# Minibinder replacements against Vhl

The target is Vhl from Planococcus citri.

Target sequence: MSIFKSVSSIQAMKLRSQTSEPISIRFFNLSVVSADLLWIDYEGNFKPYLSLKPKQFVDVNTFSGHYWIIREKNTDKTLLLNNQEYFCADEQKLKDYRMGMRKNSSKPSRYCVAISKPIPELKTIVINYLSNYMRNCDNVKHLEIPKTLKKEIIDKIHHDNRSIHDCLEDKDRCLKVLNPEVPNS

Starting binder: MLSLEEYLELELKVLEEIMEELIREFEEGDDDDIDDYAFIYRQAQYQYNQHKKLLERVRRAKRQ

This is the structural model for those sequences.
Amino acid sequence: MSIFKSVSSIQAMKLRSQTSEPISIRFFNLSVVSADLLWIDYEGNFKPYLSLKPKQFVDVNTFSGHYWIIREKNTDKTLLLNNQEYFCADEQKLKDYRMGMRKNSSKPSRYCVAISKPIPELKTIVINYLSNYMRNCDNVKHLEIPKTLKKEIIDKIHHDNRSIHDCLEDKDRCLKVLNPEVPNS
Amino acid sequence: MLSLEEYLELELKVLEEIMEELIREFEEGDDDDIDDYAFIYRQAQYQYNQHKKLLERVRRAKRQ
Repeated sequence: MSIFKSVSSIQAMKLRSQTSEPISIRFFNLSVVSADLLWIDYEGNFKPYLSLKPKQFVDVNTFSGHYWIIREKNTDKTLLLNNQEYFCADEQKLKDYRMGMRKNSSKPSRYCVAISKPIPELKTIVINYLSNYMRNCDNVKHLEIPKTLKKEIIDKIHHDNRSIHDCLEDKDRCLKVLNPEVPNS
Repeated sequence: MLSLEEYLELELKVLEEIMEELIREFEEGDDDDIDDYAFIYRQAQYQYNQHKKLLERVRRAKRQ
């Protein structure tokens, strides 16, 4: 079974924005990392929108049917929007937004979206910890742990030992795909 | 590079700061913003509790 995928799961979903009803969203960065907010356009391309430092928020006037994703700045690691890999205001979220507008008030309603870092599972933490301590696969073979866990640690060591040139080329290709032009940040 | 324990401690500190700021905004802010502050406070509290549980497990494992 493949342990690593070459294509992110969100790109495989082939999400495309469609404009429907207006909605105002407030994004809050609850993580310790700076976050890049991207809009998925009508053709499914990831368009950089803005960045949020820890503890920052931003108000965005957008539409239901528009897809948003969030990535860790500089690493492109997945972050979460209300605990999901993407955010799109569906009919239920629009209903909740409209119920908030019923409250009178002269202030515009906002749909709140929290940005968070995925909470690591214990297994993942153990794999990362041991793989960082182990320099080669022979050290893993001597551990008194299940064979499936040994294999995952070995696979991570191999993955992490890829040459820096390979990692730099992958990063450069990702940056060109996500942001081929120089964006505002 | 931060260890896992150091990362969890930093995340908890940031979440505490966010919750403290939200409480101040709730006490000093307009009533119109109460629902927004309450939602984000609950999200921060959820993240805090989850990271705290994980930190306790990490510390327990290190003691063995």

Every structure and binding outcome here comes from prediction, and nothing has been measured.

## Q50D

Q50D is predicted to be tolerated, ranking about level with the starting design. The binder's Gln50, on helix 2, rests against target Ile119, and the shorter, charged aspartate does the same. The pose shifts, parting binder Asp35 from target Lys103 and binder Ile40 from target Cys112, at no evident net cost. The starting design remains the current lead.

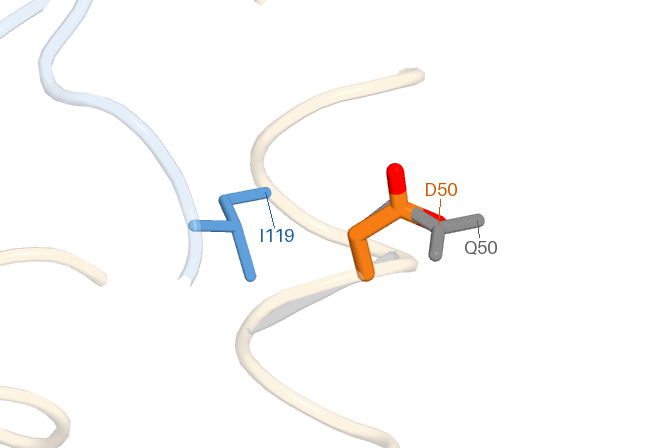
Q50D beside target Ile119, with the old binder laid onto the new pose, the old side chain gray, the new one orange and target residues blue. Only one of the repeated predictions is pictured each time, with dashes for its possible hydrogen bonds; only those that persist from model to model count as bonds in the text.

## E21Q and D36K

With E21Q and D36K together, predicted binding is weaker. In the current lead, Glu21 on helix 1 forms a salt bridge with target Lys55, while Asp36 on helix 2 pairs with target Arg110 and touches Cys112. Neutralizing one acid and reversing the other's charge probably spoils those pairings, but the candidate has no reliable pose to inspect, and the effects cannot be separated. Neither replacement is kept.

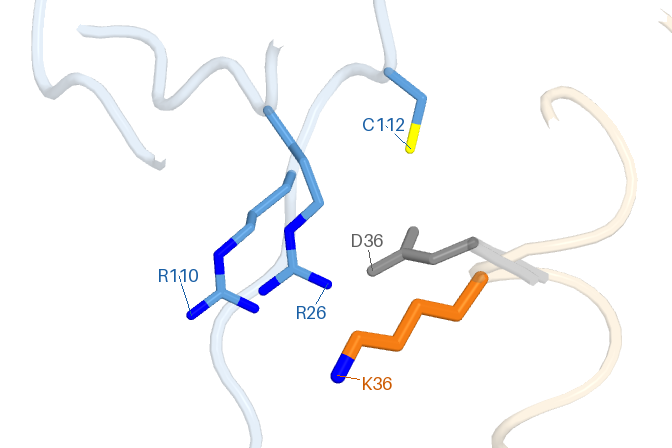
D36K with target Arg26, Arg110 and Cys112.

## V14L

V14L comes out far ahead in the prediction. Valine at this helix 1 position contacts target Val32 and Lys55; leucine keeps both and also reaches Ser31 and Pro54. The extra carbon plausibly fills the space between these residues better, burying more nonpolar surface.

The pose also adjusts. Binder Asp32 gains a backbone hydrogen bond with target Arg102 and a contact with Ser105, and binder Lys62 meets target Tyr129. The binder's Asp35 and Ile40 lose target Lys103 and Cys112, respectively. This candidate becomes the current lead.

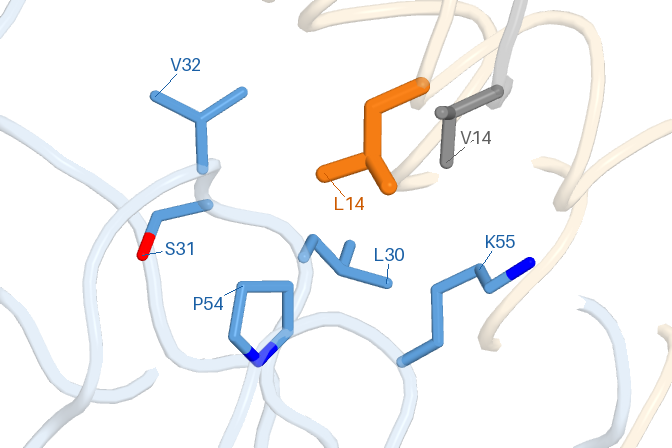
V14L among target Leu30, Ser31, Val32, Pro54 and Lys55.

## I40M

Predicted affinity is higher with I40M. Ile40, on helix 2, touches only target Phe28, whereas methionine extends to Arg26 and Phe57 as well. A flexible, unbranched chain with a polarizable sulfur suits aromatic surfaces, which may explain the gain. Binder Asp36 also picks up a salt bridge to target Arg110, while the recent contacts with target Ser105 and Tyr129 disappear. Met40 joins Leu14 in the current lead.

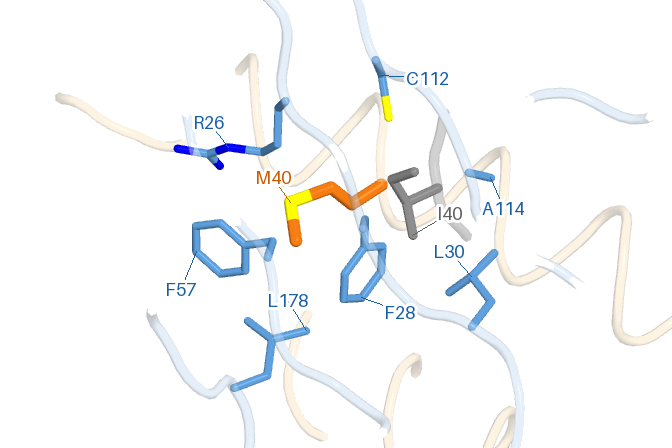
I40M with target Arg26, Phe28, Leu30, Phe57, Cys112, Ala114 and Leu178.

## L10A

L10A leaves computed binding essentially unchanged. Leu10 on helix 1 only grazes target Val32, as does alanine, so the larger side chain apparently adds little. The pose moves and binder Asp36 loses its salt bridge to target Arg110, without an evident penalty. The current lead keeps Leu10.

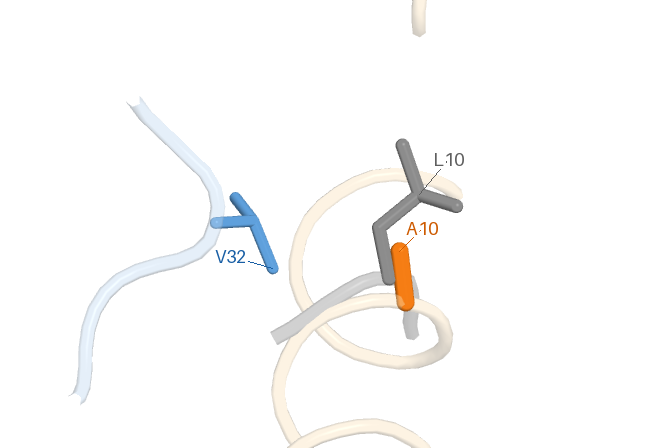
L10A next to target Val32.

## L4F

The prediction for L4F is about even with the current lead. Near the start of helix 1, leucine brushes target Pro120 and Ile125, and the broader phenylalanine ring settles against both. Binder Leu54 meanwhile loses Pro120, so one contact may simply be traded for another. The replacement is not adopted.

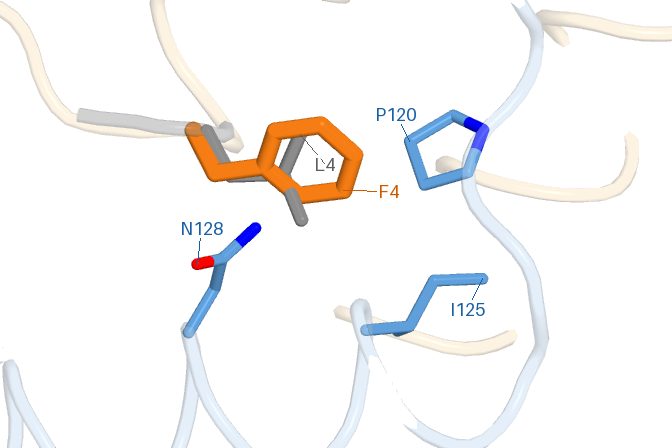
L4F near target Pro120, Ile125 and Asn128, with the old binder laid onto the new pose.

## D32P

Computed binding goes down with D32P. Asp32, early in helix 2, lies against target Lys107, which proline hardly reaches. The binder shifts and its Met40 leaves target Phe57. Losing a negative charge beside a lysine could be responsible, as could proline's constraint on the backbone. Asp32 stays.

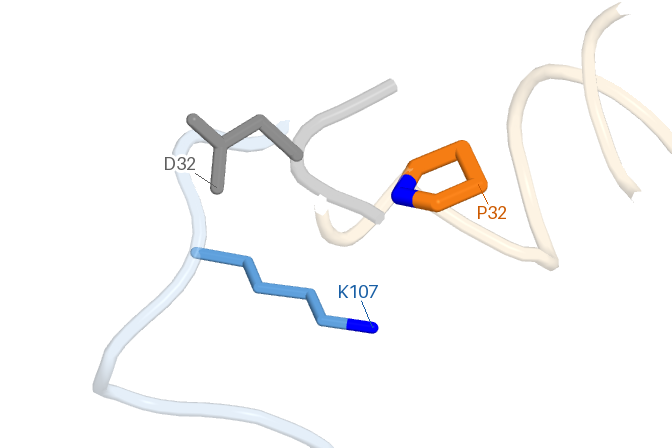
D32P beside target Lys107.

## E11Y

E11Y comes out behind in the prediction. Glu11 on helix 1 sits against target Ser31 and Val32 and hydrogen-bonds to the Val32 backbone. Tyrosine retains the packing, adds Leu30 and bonds to the Leu30 backbone instead.

In the shifted pose, binder Asp33 gains a salt bridge to target Arg110, but binder Tyr7 loses target Lys117 and binder Leu14 loses target Ser31. The ring seems to win its contacts at its neighbors' expense, and Glu11 is retained.

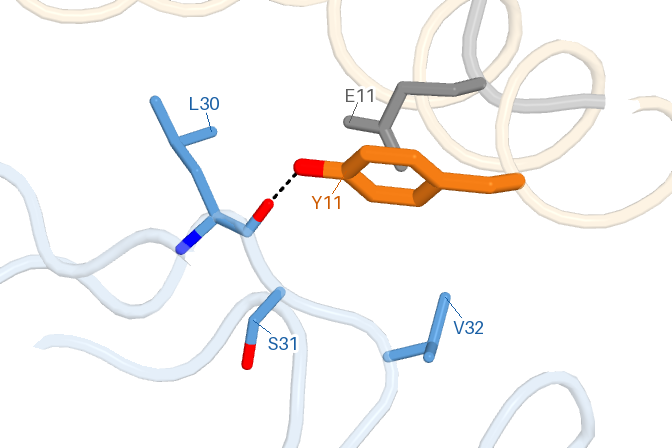
E11Y against target Leu30, Ser31 and Val32.

## E21S and D35E

Combining E21S and D35E is predicted to be severely damaging. Serine, short and neutral, gives up Glu21's salt bridge to target Lys55 and finds no lasting partner. Position 35 on helix 2 has no persistent target contact with either acid, and binder Met40 slips off target Phe57. The missing salt bridge is the likelier cause, though it is not isolated here. Both replacements are dropped.

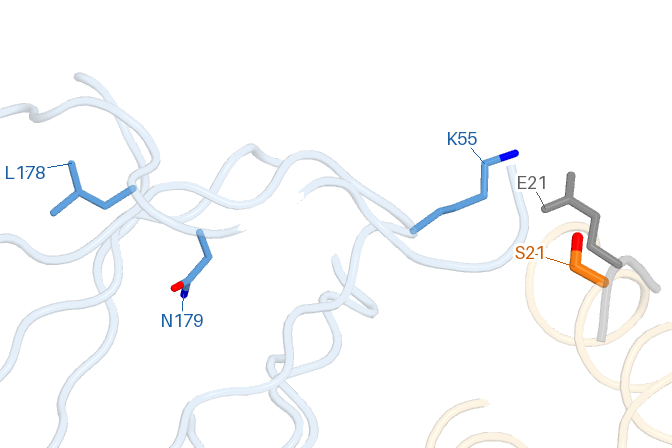
E21S with target Lys55, Leu178 and Asn179.

## M1L and E21K

Predicted binding is much weaker for M1L with E21K. The binder's Met1, in the terminal loop, has no stable hold on the target, while Lys21 puts a positive charge where glutamate paired with target Lys55. Repulsion would fit the earlier results at position 21, but no dependable pose emerges and M1L may contribute. The current lead stands.

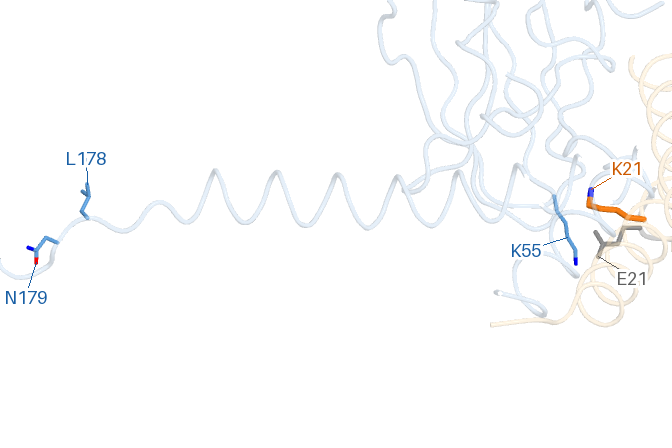
E21K with target Lys55, Leu178 and Asn179.

## Y7L and L15F

Y7L with L15F lowers predicted affinity. Both lie on helix 1. Tyr7 rests on target Val32 and Lys117, which the smaller leucine only skims, while position 15 contacts target Leu30 as either leucine or phenylalanine. Binder Glu11 loses target Ser31 and its hydrogen bond to the Val32 backbone, and binder Leu14 loses target Pro54. Either replacement could be loosening the helix's fit, and neither is carried forward.

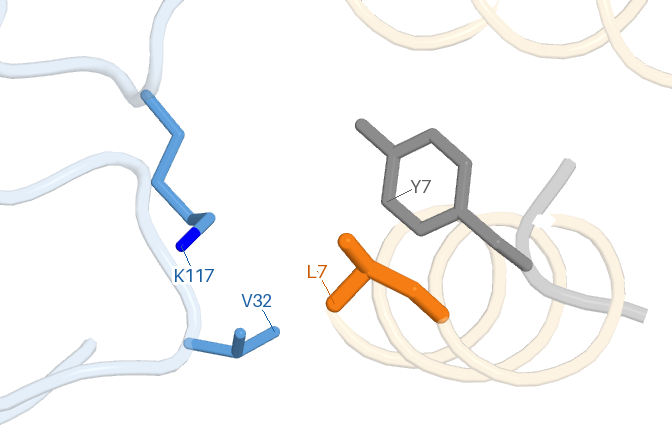
Y7L near target Val32 and Lys117.

## L22F

Computed binding falls sharply with L22F. Leu22 on helix 1 makes no sustained target contact, whereas phenylalanine reaches target Phe28. As the pose shifts, binder Met40 loses target Phe57 and gains Ala114, and binder Lys62 meets target Tyr129. The ring may crowd the patch Met40 occupies, although the contacts hardly explain so large a drop. Leu22 remains.

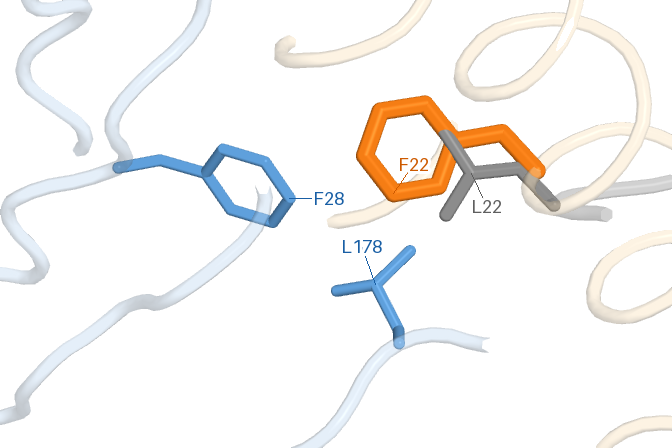
L22F with target Phe28 and Leu178.

## L14Q

L14Q lands far behind the current lead in the prediction. Leu14 nestles among target Ser31, Val32, Pro54 and Lys55; with glutamine, the complex cannot be modelled with confidence. An amide is costly to bury without hydrogen-bond partners. Taken with the valine result, this suggests that the site needs both leucine's reach and its nonpolar character, and leucine stays.

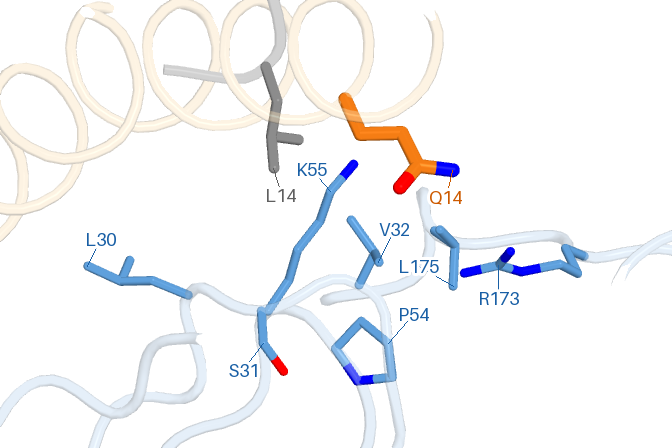
L14Q with target Leu30, Ser31, Val32, Pro54, Lys55, Arg173 and Leu175.

## D35E and Q47P

For D35E with Q47P, predicted affinity is much lower. In the current lead, Asp35 has no regular target partner, while Gln47 hydrogen-bonds to target Asn83 and contacts Ser116. Proline cannot make that bond and is likely to distort the middle of helix 2. It is the natural suspect, but there is no trustworthy pose, and D35E is never tested alone. Neither is kept.

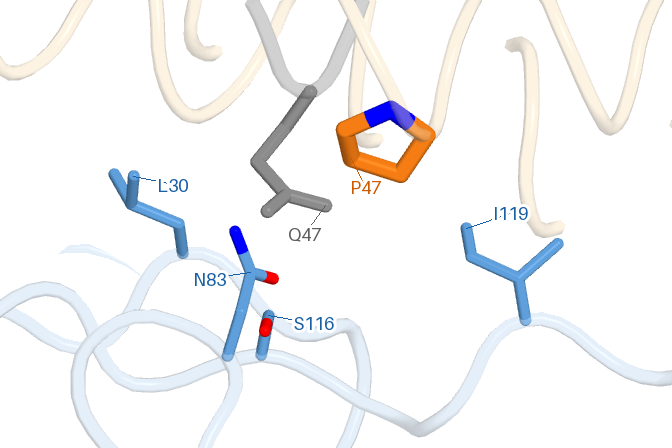
Q47P with target Leu30, Asn83, Ser116 and Ile119.

## F39T and Q43M

F39T with Q43M is predicted to be advantageous. The positions lie a turn apart on helix 2. Threonine preserves Phe39's contact with target Cys112 using much less bulk, and methionine keeps Gln43's contact with target Ala114 while adding Cys112. The pose shifts, perhaps because a smaller residue beside a more nonpolar one seats the helix better, though neither can be credited alone. Both enter the current lead.

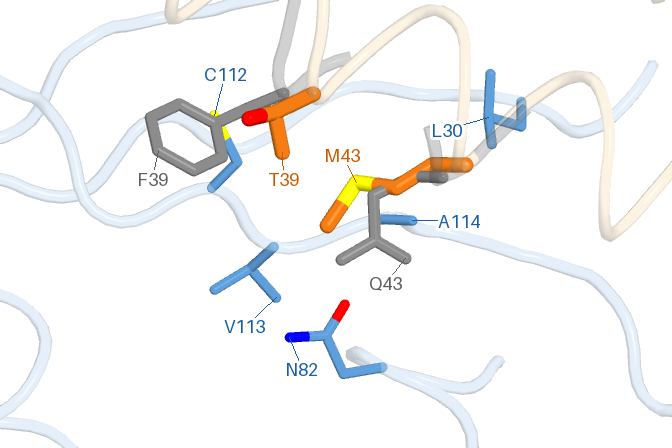
Q43M and F39T with target Leu30, Asn82, Cys112, Val113 and Ala114.

## The resulting design

The best design overall carries V14L, F39T, I40M and Q43M. Its predicted binding is far stronger than the starting design's, and its interface is modelled with confidence.

Final binder: MLSLEEYLELELKLLEEIMEELIREFEEGDDDDIDDYATMYRMAQYQYNQHKKLLERVRRAKRQ

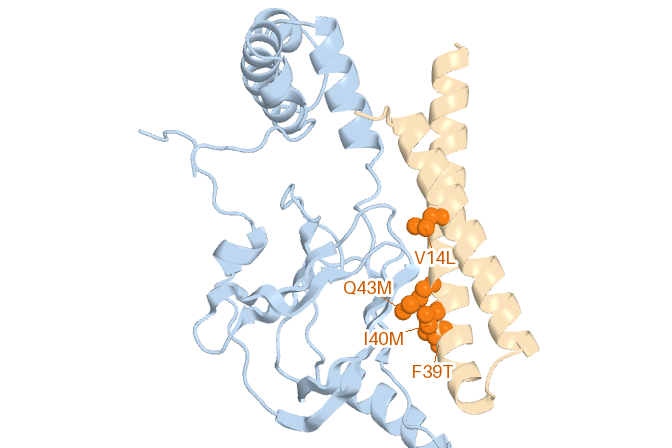
The whole final complex, with the target pale blue, the binder pale orange and side chains that differ from the start as orange spheres.

## What Vhl wants from a binder

On helix 1, the predictions favor leucine at position 14, against target Ser31, Val32, Pro54 and Lys55, over smaller valine or polar glutamine. They also support keeping binder Tyr7 on target Val32 and Lys117, binder Glu11 bonded to the Val32 backbone, and an acid at position 21 facing target Lys55. The evidence for positions 7 and 21 comes only from paired replacements.

On helix 2, they favor a long, flexible, nonpolar side chain at position 40, with methionine spanning target Arg26, Phe28 and Phe57, and the combination of binder Thr39 and Met43 over target Cys112 and Ala114. Acids at binder positions 32, 33 and 36 appear to suit the basic patch at target Lys107 and Arg110.

Binder positions 4, 10 and 50 accept the replacements tried without predicted benefit. The predictions argue against proline in helix 2, positive charges facing the target's basic residues, and aromatic rings at binder positions 11 and 22, where new contacts come with the loss of established ones.